Side-chain swaps in a minibinder against SUS1

The starting design is a 75-residue, three-helix minibinder that lies across the helices of the transcription and mRNA export factor SUS1 from Chytridiomycetes.

Target: MFQDKNSLHSVIDQKLIRSGEKDRLKEYLRQRLIECGWRDQMKAYAKQVITSRPHEQLNVDDLIQEITPKGRAMVPENVKADLLLRIQKTLQEQDVS

Starting design: MNEIVDLFIDIATREVIAEVLIERMEKSGKFSPEVIEQYKEYLQEVVQADEPSEERLERLRDLLQARVDALKSAN

The predicted pose of the binder on its target:
């Protein structure tokens, strides 16, 4: 249970990269996150978290742990579903070939 | 498969954190323009690299650590 899950994600990512579809998926997600307001909200939230602390109290793990769940929660379900479907379609095309 | 979507979102989240940190470094006035540009170039390199999402997350974590360390040193 160590690297098999990470290796599976790496294999999927490599298939996306080799097909040239990872760039398209990244741009698709970027556009959808901008359109739904996610990027603006997350930038404001991260700025609030980071600027509410003196520099001496900044901790990377604390920032990630506080902000990551918000990032996941703020993505609309339809955006996640659409991205997942696009990834699945891309992987099916490669498996068929 | 849902984990891949979460990875993409986590990457975007760390990119936002990185941008906020560099903006704070710029506003501090404690870093030369050359240093600020070097930090910005590395983020662009990480964002545009053809690499697995797990490796990108690790690189982004290291990038965040470097920026936090820089802010702590500049005080």
């Amino acid at each position: 249970m160590f690297q098999d899950k990470n290796s599976l994600h790496s294999v999927i990512d490599q298939k996306l990269i080799r097909s040239g579809e990872k760039d398209r998926l990244k741009e698709y997600l970027r556009q959808r996150l901008i359109e739904c307001g996610w990027r603006d909200q997350m930038k404001a939230y991260a700025k609030q978290v980071i600027t509410s602390r003196p520099h001496e109290q900044l901790n990377v793990d604390d920032l990630i742990q506080e902000i990551t769940p918000k990032g996941r929660a703020m993505v609309p379900e339809n955006v996640k579903a659409d991205l997942l479907l696009r990834i699945q379609k891309t992987l099916q095309e490669q498996d068929v070939s | 498969m849902n984990e891949i979507v979460d990875l993409f979102i986590d990457i975007a989240t760390r990119e936002v954190i990185a941008e906020v940190l560099i903006e704070r470094m710029e506003k501090s006035g404690k870093f030369s323009p050359e240093v600020i540009e070097q930090y910005k170039e590395y983020l662009q390199e990480v964002v545009q690299a053809d690499e697995p999402s797990e490796e990108r997350l690790e690189r982004l974590r290291d990038l965040l650590q470097a920026r936090v360390d820089a802010l702590k040193s500049a005080n």

The binder's first helix runs along a largely hydrophobic track that includes target Leu83, Trp38, Ile67 and Ile50, with salt bridges at its edges. Its third helix covers target Leu58, Val60 and Ile64, and the preceding loop reaches target Lys22. All structures and effects described here are computed predictions, and no binding was measured.

The first mutant, L64M, changes a third-helix leucine resting on target Val60 and Ile64. The predicted effect is a probable wash. Methionine covers the same pair, suggesting that either hydrophobic side chain serves.

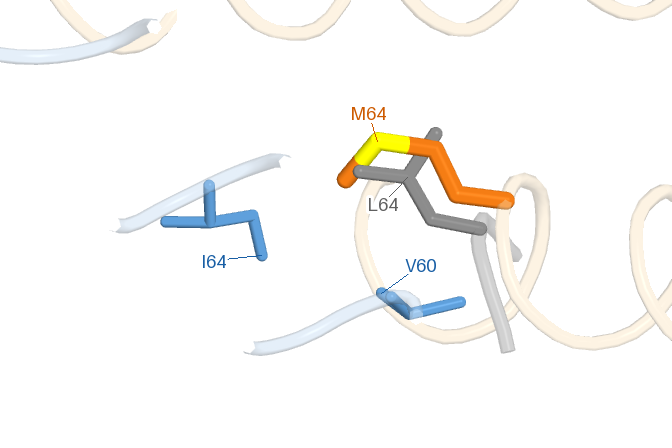
L64M beside target Val60 and Ile64, with the old side chain gray, the new one orange and target residues blue. Dashes in these pictures mark polar contacts in a single prediction; a bond that most other predictions lack is treated as absent in the text.

E51D shortens a loop residue whose backbone hydrogen-bonds to target Lys22. In this binder, the swap is not expected to alter binding. The bond persists, plausibly because it does not involve the side chain.

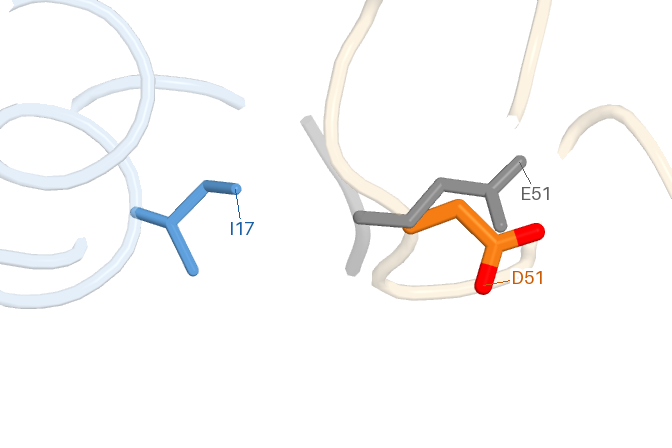
E51D near target Ile17.

E3G removes a first-helix side chain lying against target His9. The mutant seems, as modelled, to bind about as strongly as the parent sequence. Glycine only grazes the histidine, so that contact probably contributes little.

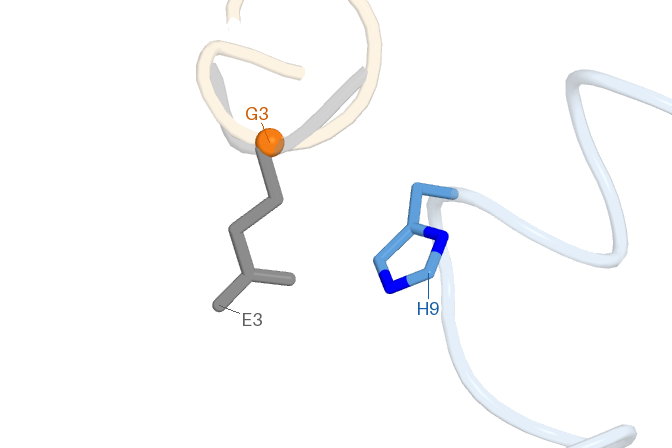
E3G beside target His9.

I9W+V16N+E23W alters the first helix, where Ile9 touches target Arg72, Val75 and Lys80, Val16 meets target Trp38, Met42 and Lys43, and Glu23 pairs with target Lys43. Set against the parent sequence, this is a far weaker predicted binder. Trp9 reaches target Leu29, Leu33, Val75 and Leu83, Asn16 makes little contact, and Trp23 trades the salt bridge for target Lys47 and Thr51. A polar amide in a hydrophobic patch may be costly, but no swap is isolated.

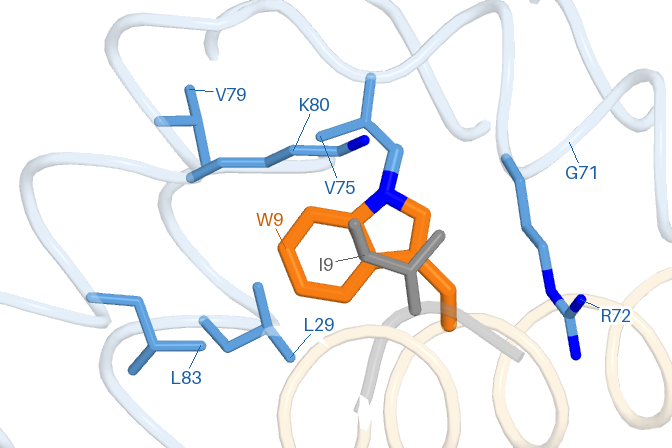
I9W among target Leu29, Arg72, Val75, Lys80 and Leu83.

In D50M+S53T+R61N, the original Asp50 grazes target Ile17, Ser53 hydrogen-bonds to target Asp13 and Lys22, and Arg61 forms a salt bridge with target Asp61. The prediction is a probable impairment. Met50 leans on target Asp13, Thr53 disengages, and Asn61 turns to target Asn59 and Val60. Binder Arg24 also releases target His55, so the lost polar contacts may add up.

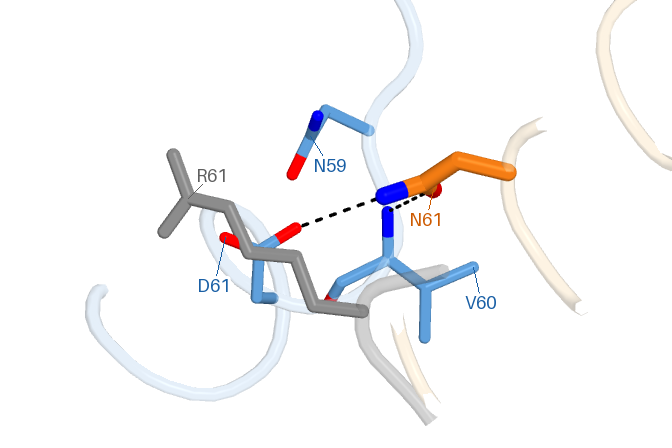
R61N near target Asn59, Val60 and Asp61, with the old binder laid onto the new pose.

D6R+F8M+S53P replaces an aspartate paired with target Arg72, a phenylalanine against target Lys22, Leu29 and Leu83, and the serine bonded to target Asp13 and Lys22. The combination is predicted to boost binding and becomes the parent sequence. Met8 settles among target Leu25, Lys26, Leu29 and Leu83, and the backbone of binder Ala49 gains a hydrogen bond to target Lys26. Arg6 lies against target Arg72 despite their like charges, while Pro53 has no lasting contact. Flexible methionine may fit the pocket well, or proline may steady the start of the third helix, but the credit cannot be assigned.

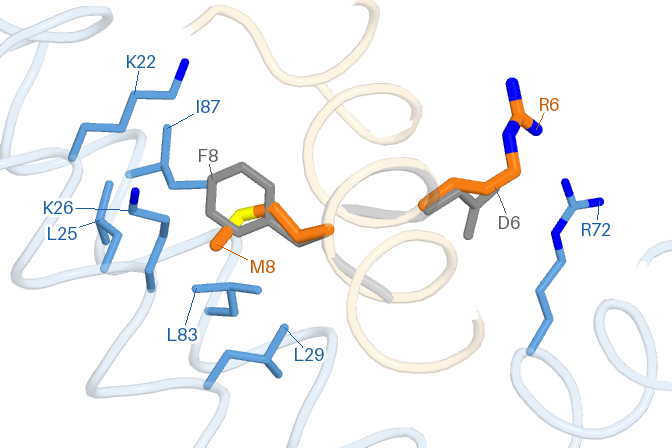
F8M and D6R with target Leu25, Lys26, Leu29, Arg72 and Leu83.

R6D+A49S+L64K changes the arginine beside target Arg72, the alanine bonded to target Lys26 and the leucine on target Val60 and Ile64. As modelled, it appears to bind less strongly than the parent sequence. Asp6 touches target Arg72 without recovering the salt bridge, Ser49 loses the bond, and Lys64 leaves the hydrophobic pair. A charge probably suits that patch poorly, though the other swaps may contribute.

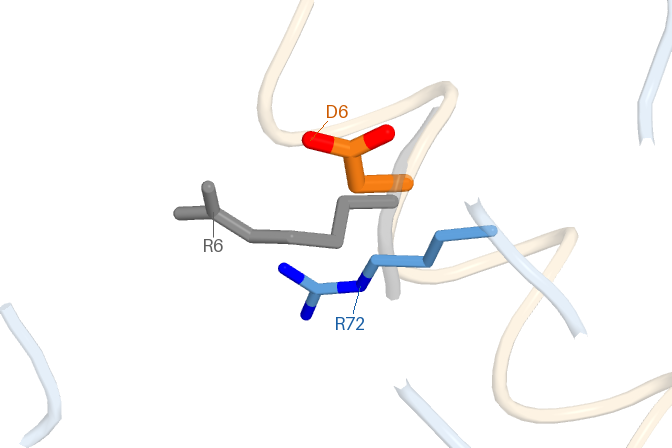
R6D beside target Arg72.

In R24Q+D50N+K72H, the original Arg24 hydrogen-bonds to target His55 and the backbone of target Ile50 and Arg53, Asp50 lies near target Asp23, and Lys72 contacts target His55, Glu56 and Leu58. This mutant is a weaker predicted binder than the parent sequence. The pose shifts, Gln24 rests on target Ile50 and Thr51, Asn50 makes only faint contact, and His72 detaches. Losing hydrogen bonds from two helices at once may loosen this end of the interface.

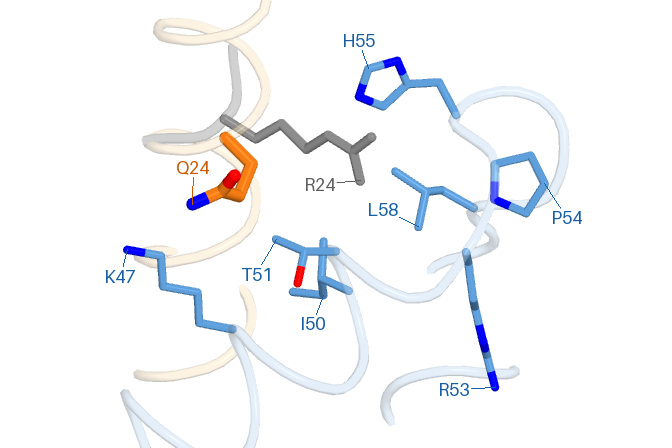
R24Q near target Ile50, Thr51, Arg53 and His55.

M8F+R56K+R61A changes the methionine in the target's leucine-rich pocket, an arginine near target Lys26, and another contacting target Val60, Asp61 and Ile64. The computed outcome is probably neutral. Phe8 and Ala61 make only light contact, and Lys56 keeps the like-charge pairing. The salt bridge to target Asp61 looks dispensable, unless the swaps offset one another.

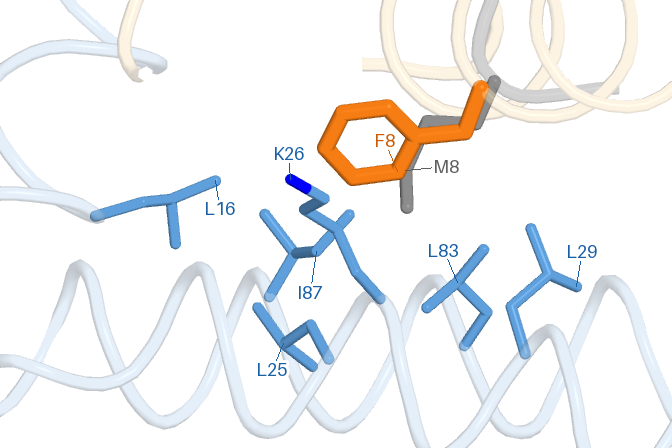
M8F among target Leu16, Leu29, Leu83 and Ile87.

M8W enlarges the residue nestled among target Leu25, Lys26, Leu29 and Leu83. In this binder, it leaves predicted binding essentially unchanged. Tryptophan keeps those partners and adds target Leu16, so the pocket seems to accept bulk without rewarding it.

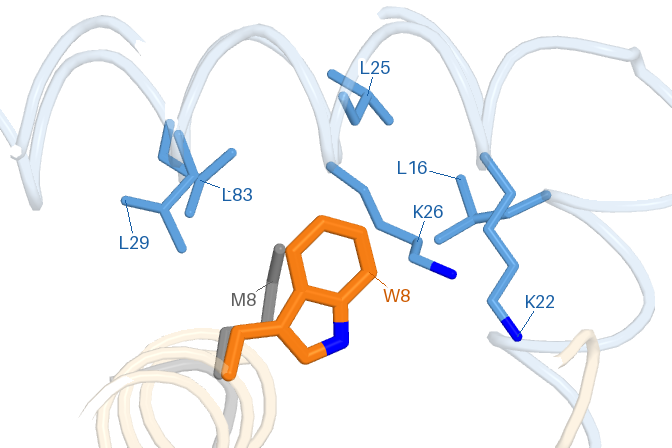
M8W among target Leu16, Leu25, Lys26, Leu29 and Leu83.

R24Q alone replaces the arginine bonded to target Ile50, Arg53 and His55. It seems to bind about as strongly as the parent sequence in the prediction. Glutamine merely brushes this region, which suggests that the earlier triple mutant's decline required at least one of its other swaps.

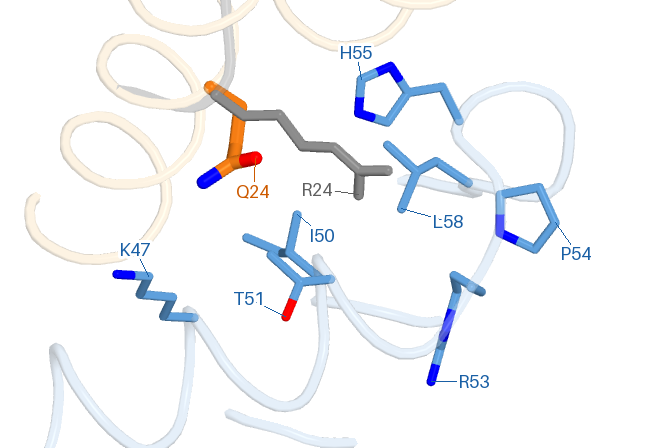
R24Q near target Lys47, Ile50, Thr51 and His55.

V20W changes a first-helix valine against target Lys43, Ala46, Lys47 and Ile50. Set against the parent sequence, it is an equivalent predicted binder. Trp20 keeps these neighbours and hydrogen-bonds to the backbone of target Lys43, but binder Glu23 loses its salt bridges and binder Leu21 leaves target Ile50. Gains and losses may cancel.

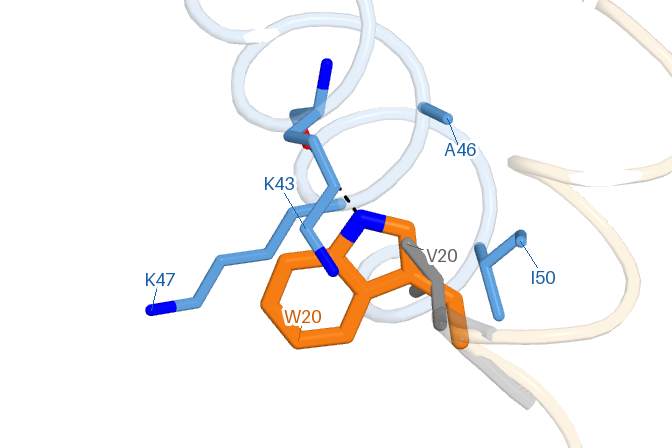
V20W against target Lys43, Ala46, Lys47 and Ile50.

M1S replaces the N-terminal methionine lying on target Leu84, Ile87, Gln88 and Leu91. The prediction is a probable improvement, and this mutant becomes the parent sequence. Serine hardly reaches those residues, so the contacts do not explain the gain.

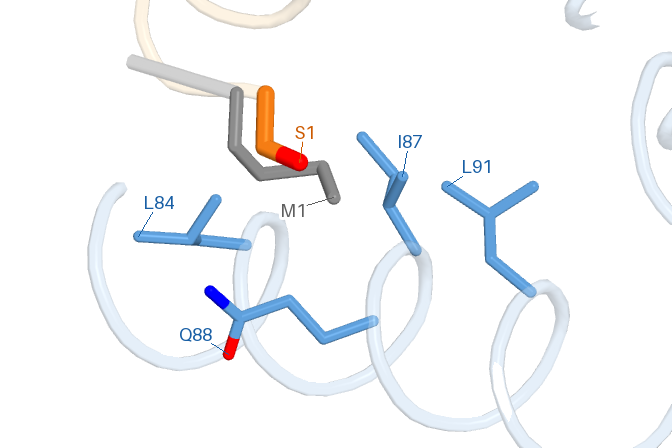
M1S beside target Leu84, Ile87, Gln88 and Leu91.

V68T puts a hydroxyl in place of a methyl on a third-helix valine touching target Leu58 and Val60. The swap is predicted to reduce binding sharply. Thr68 holds no stable contact, and distant interactions with target Lys26, Leu29 and Lys47 disappear while binder Ile17 and Leu21 pick up target Leu63. Because threonine resembles valine in shape, its polarity is the likely cause.

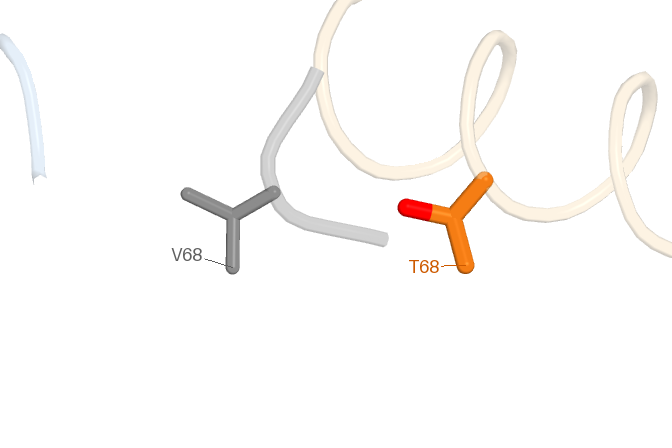
V68T, with the old binder laid onto the new pose.

T13W+I17W+R56E alters a threonine on target Trp38 and Ile67, an isoleucine on target Ile67, and an arginine near target Lys22 and Lys26. The mutant appears, as computed, to bind far less strongly than the parent sequence. It cannot be placed reliably on the target, so its contacts are unknown. Two tryptophans on successive helical turns may overcrowd the centre of the interface, although the charge reversal is not tested separately.

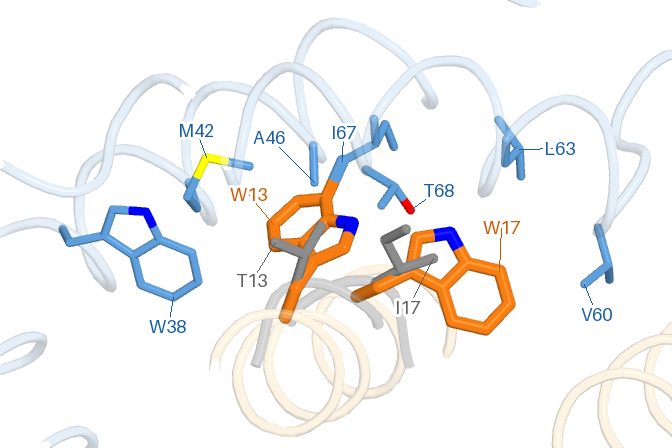
T13W and I17W with target Trp38, Met42, Leu63 and Ile67.

S28T+A49S+R67I changes two residues without lasting target contacts and the alanine whose backbone bonds to target Lys26. The mutant and the parent sequence are predicted to be comparable binders. Thr28 skims target His55, Ile67 stays clear, and Ser49 keeps the bond here, so the interface changes little.

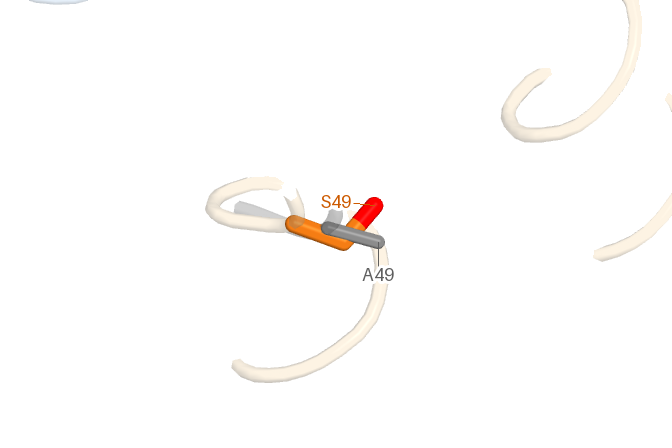
A49S, with no target residue close enough to be drawn.

R24E reverses the charge of the arginine bonded to target Ile50, Arg53 and His55. The modelled result is a probable wash. Glu24 rests on target Thr51 instead, and binder Lys72 gains contact with target Leu58. As with glutamine, the arginine's hydrogen bonds appear dispensable on their own.

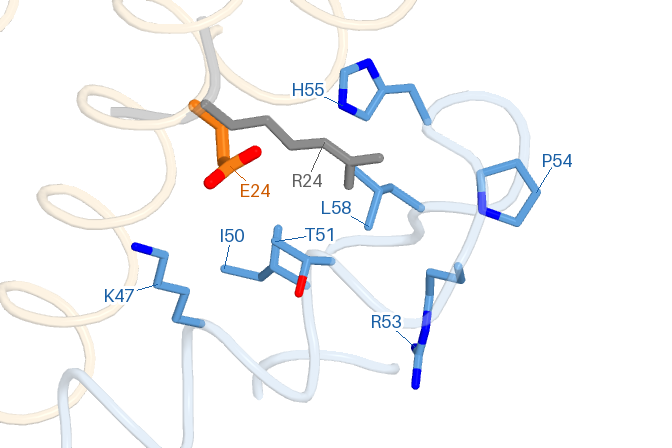
R24E near target Ile50, Thr51, Arg53 and His55.

The best design is M1S+D6R+F8M+S53P, which has a confidently modelled interface and is predicted to bind far better than the starting design.

Final design: SNEIVRLMIDIATREVIAEVLIERMEKSGKFSPEVIEQYKEYLQEVVQADEPPEERLERLRDLLQARVDALKSAN

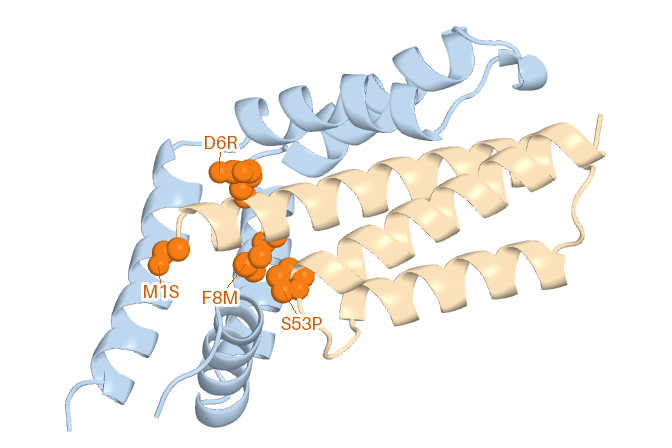
The final complex, with the target pale blue, the binder pale orange and the side chains that differ from the start as orange spheres.

Against SUS1, the predictions favor a binder with a compact, mostly nonpolar face on its first and third helices. The clearest case is binder Val68 on target Leu58 and Val60, where even threonine is costly, while nearby position 64 accepts leucine or methionine. Binder Ile9, Thr13, Val16 and Ile17 appear to carry the central interface, and position 8 accommodates methionine or tryptophan. Serine is favored over methionine at position 1, and Arg6, Met8 and Pro53 are supported only as a set.

The predictions are more permissive at the rim, where binder positions 3, 24 and 51 tolerate the single swaps tried, and binder Asp10, Glu15, Glu19 and Glu23 complement basic target residues. On the evidence of combined swaps, they argue against tryptophan at binder positions 9, 13 and 17, polar or charged side chains at 16 and 64, and giving up the hydrogen bonds of binder Arg24 and Lys72 together.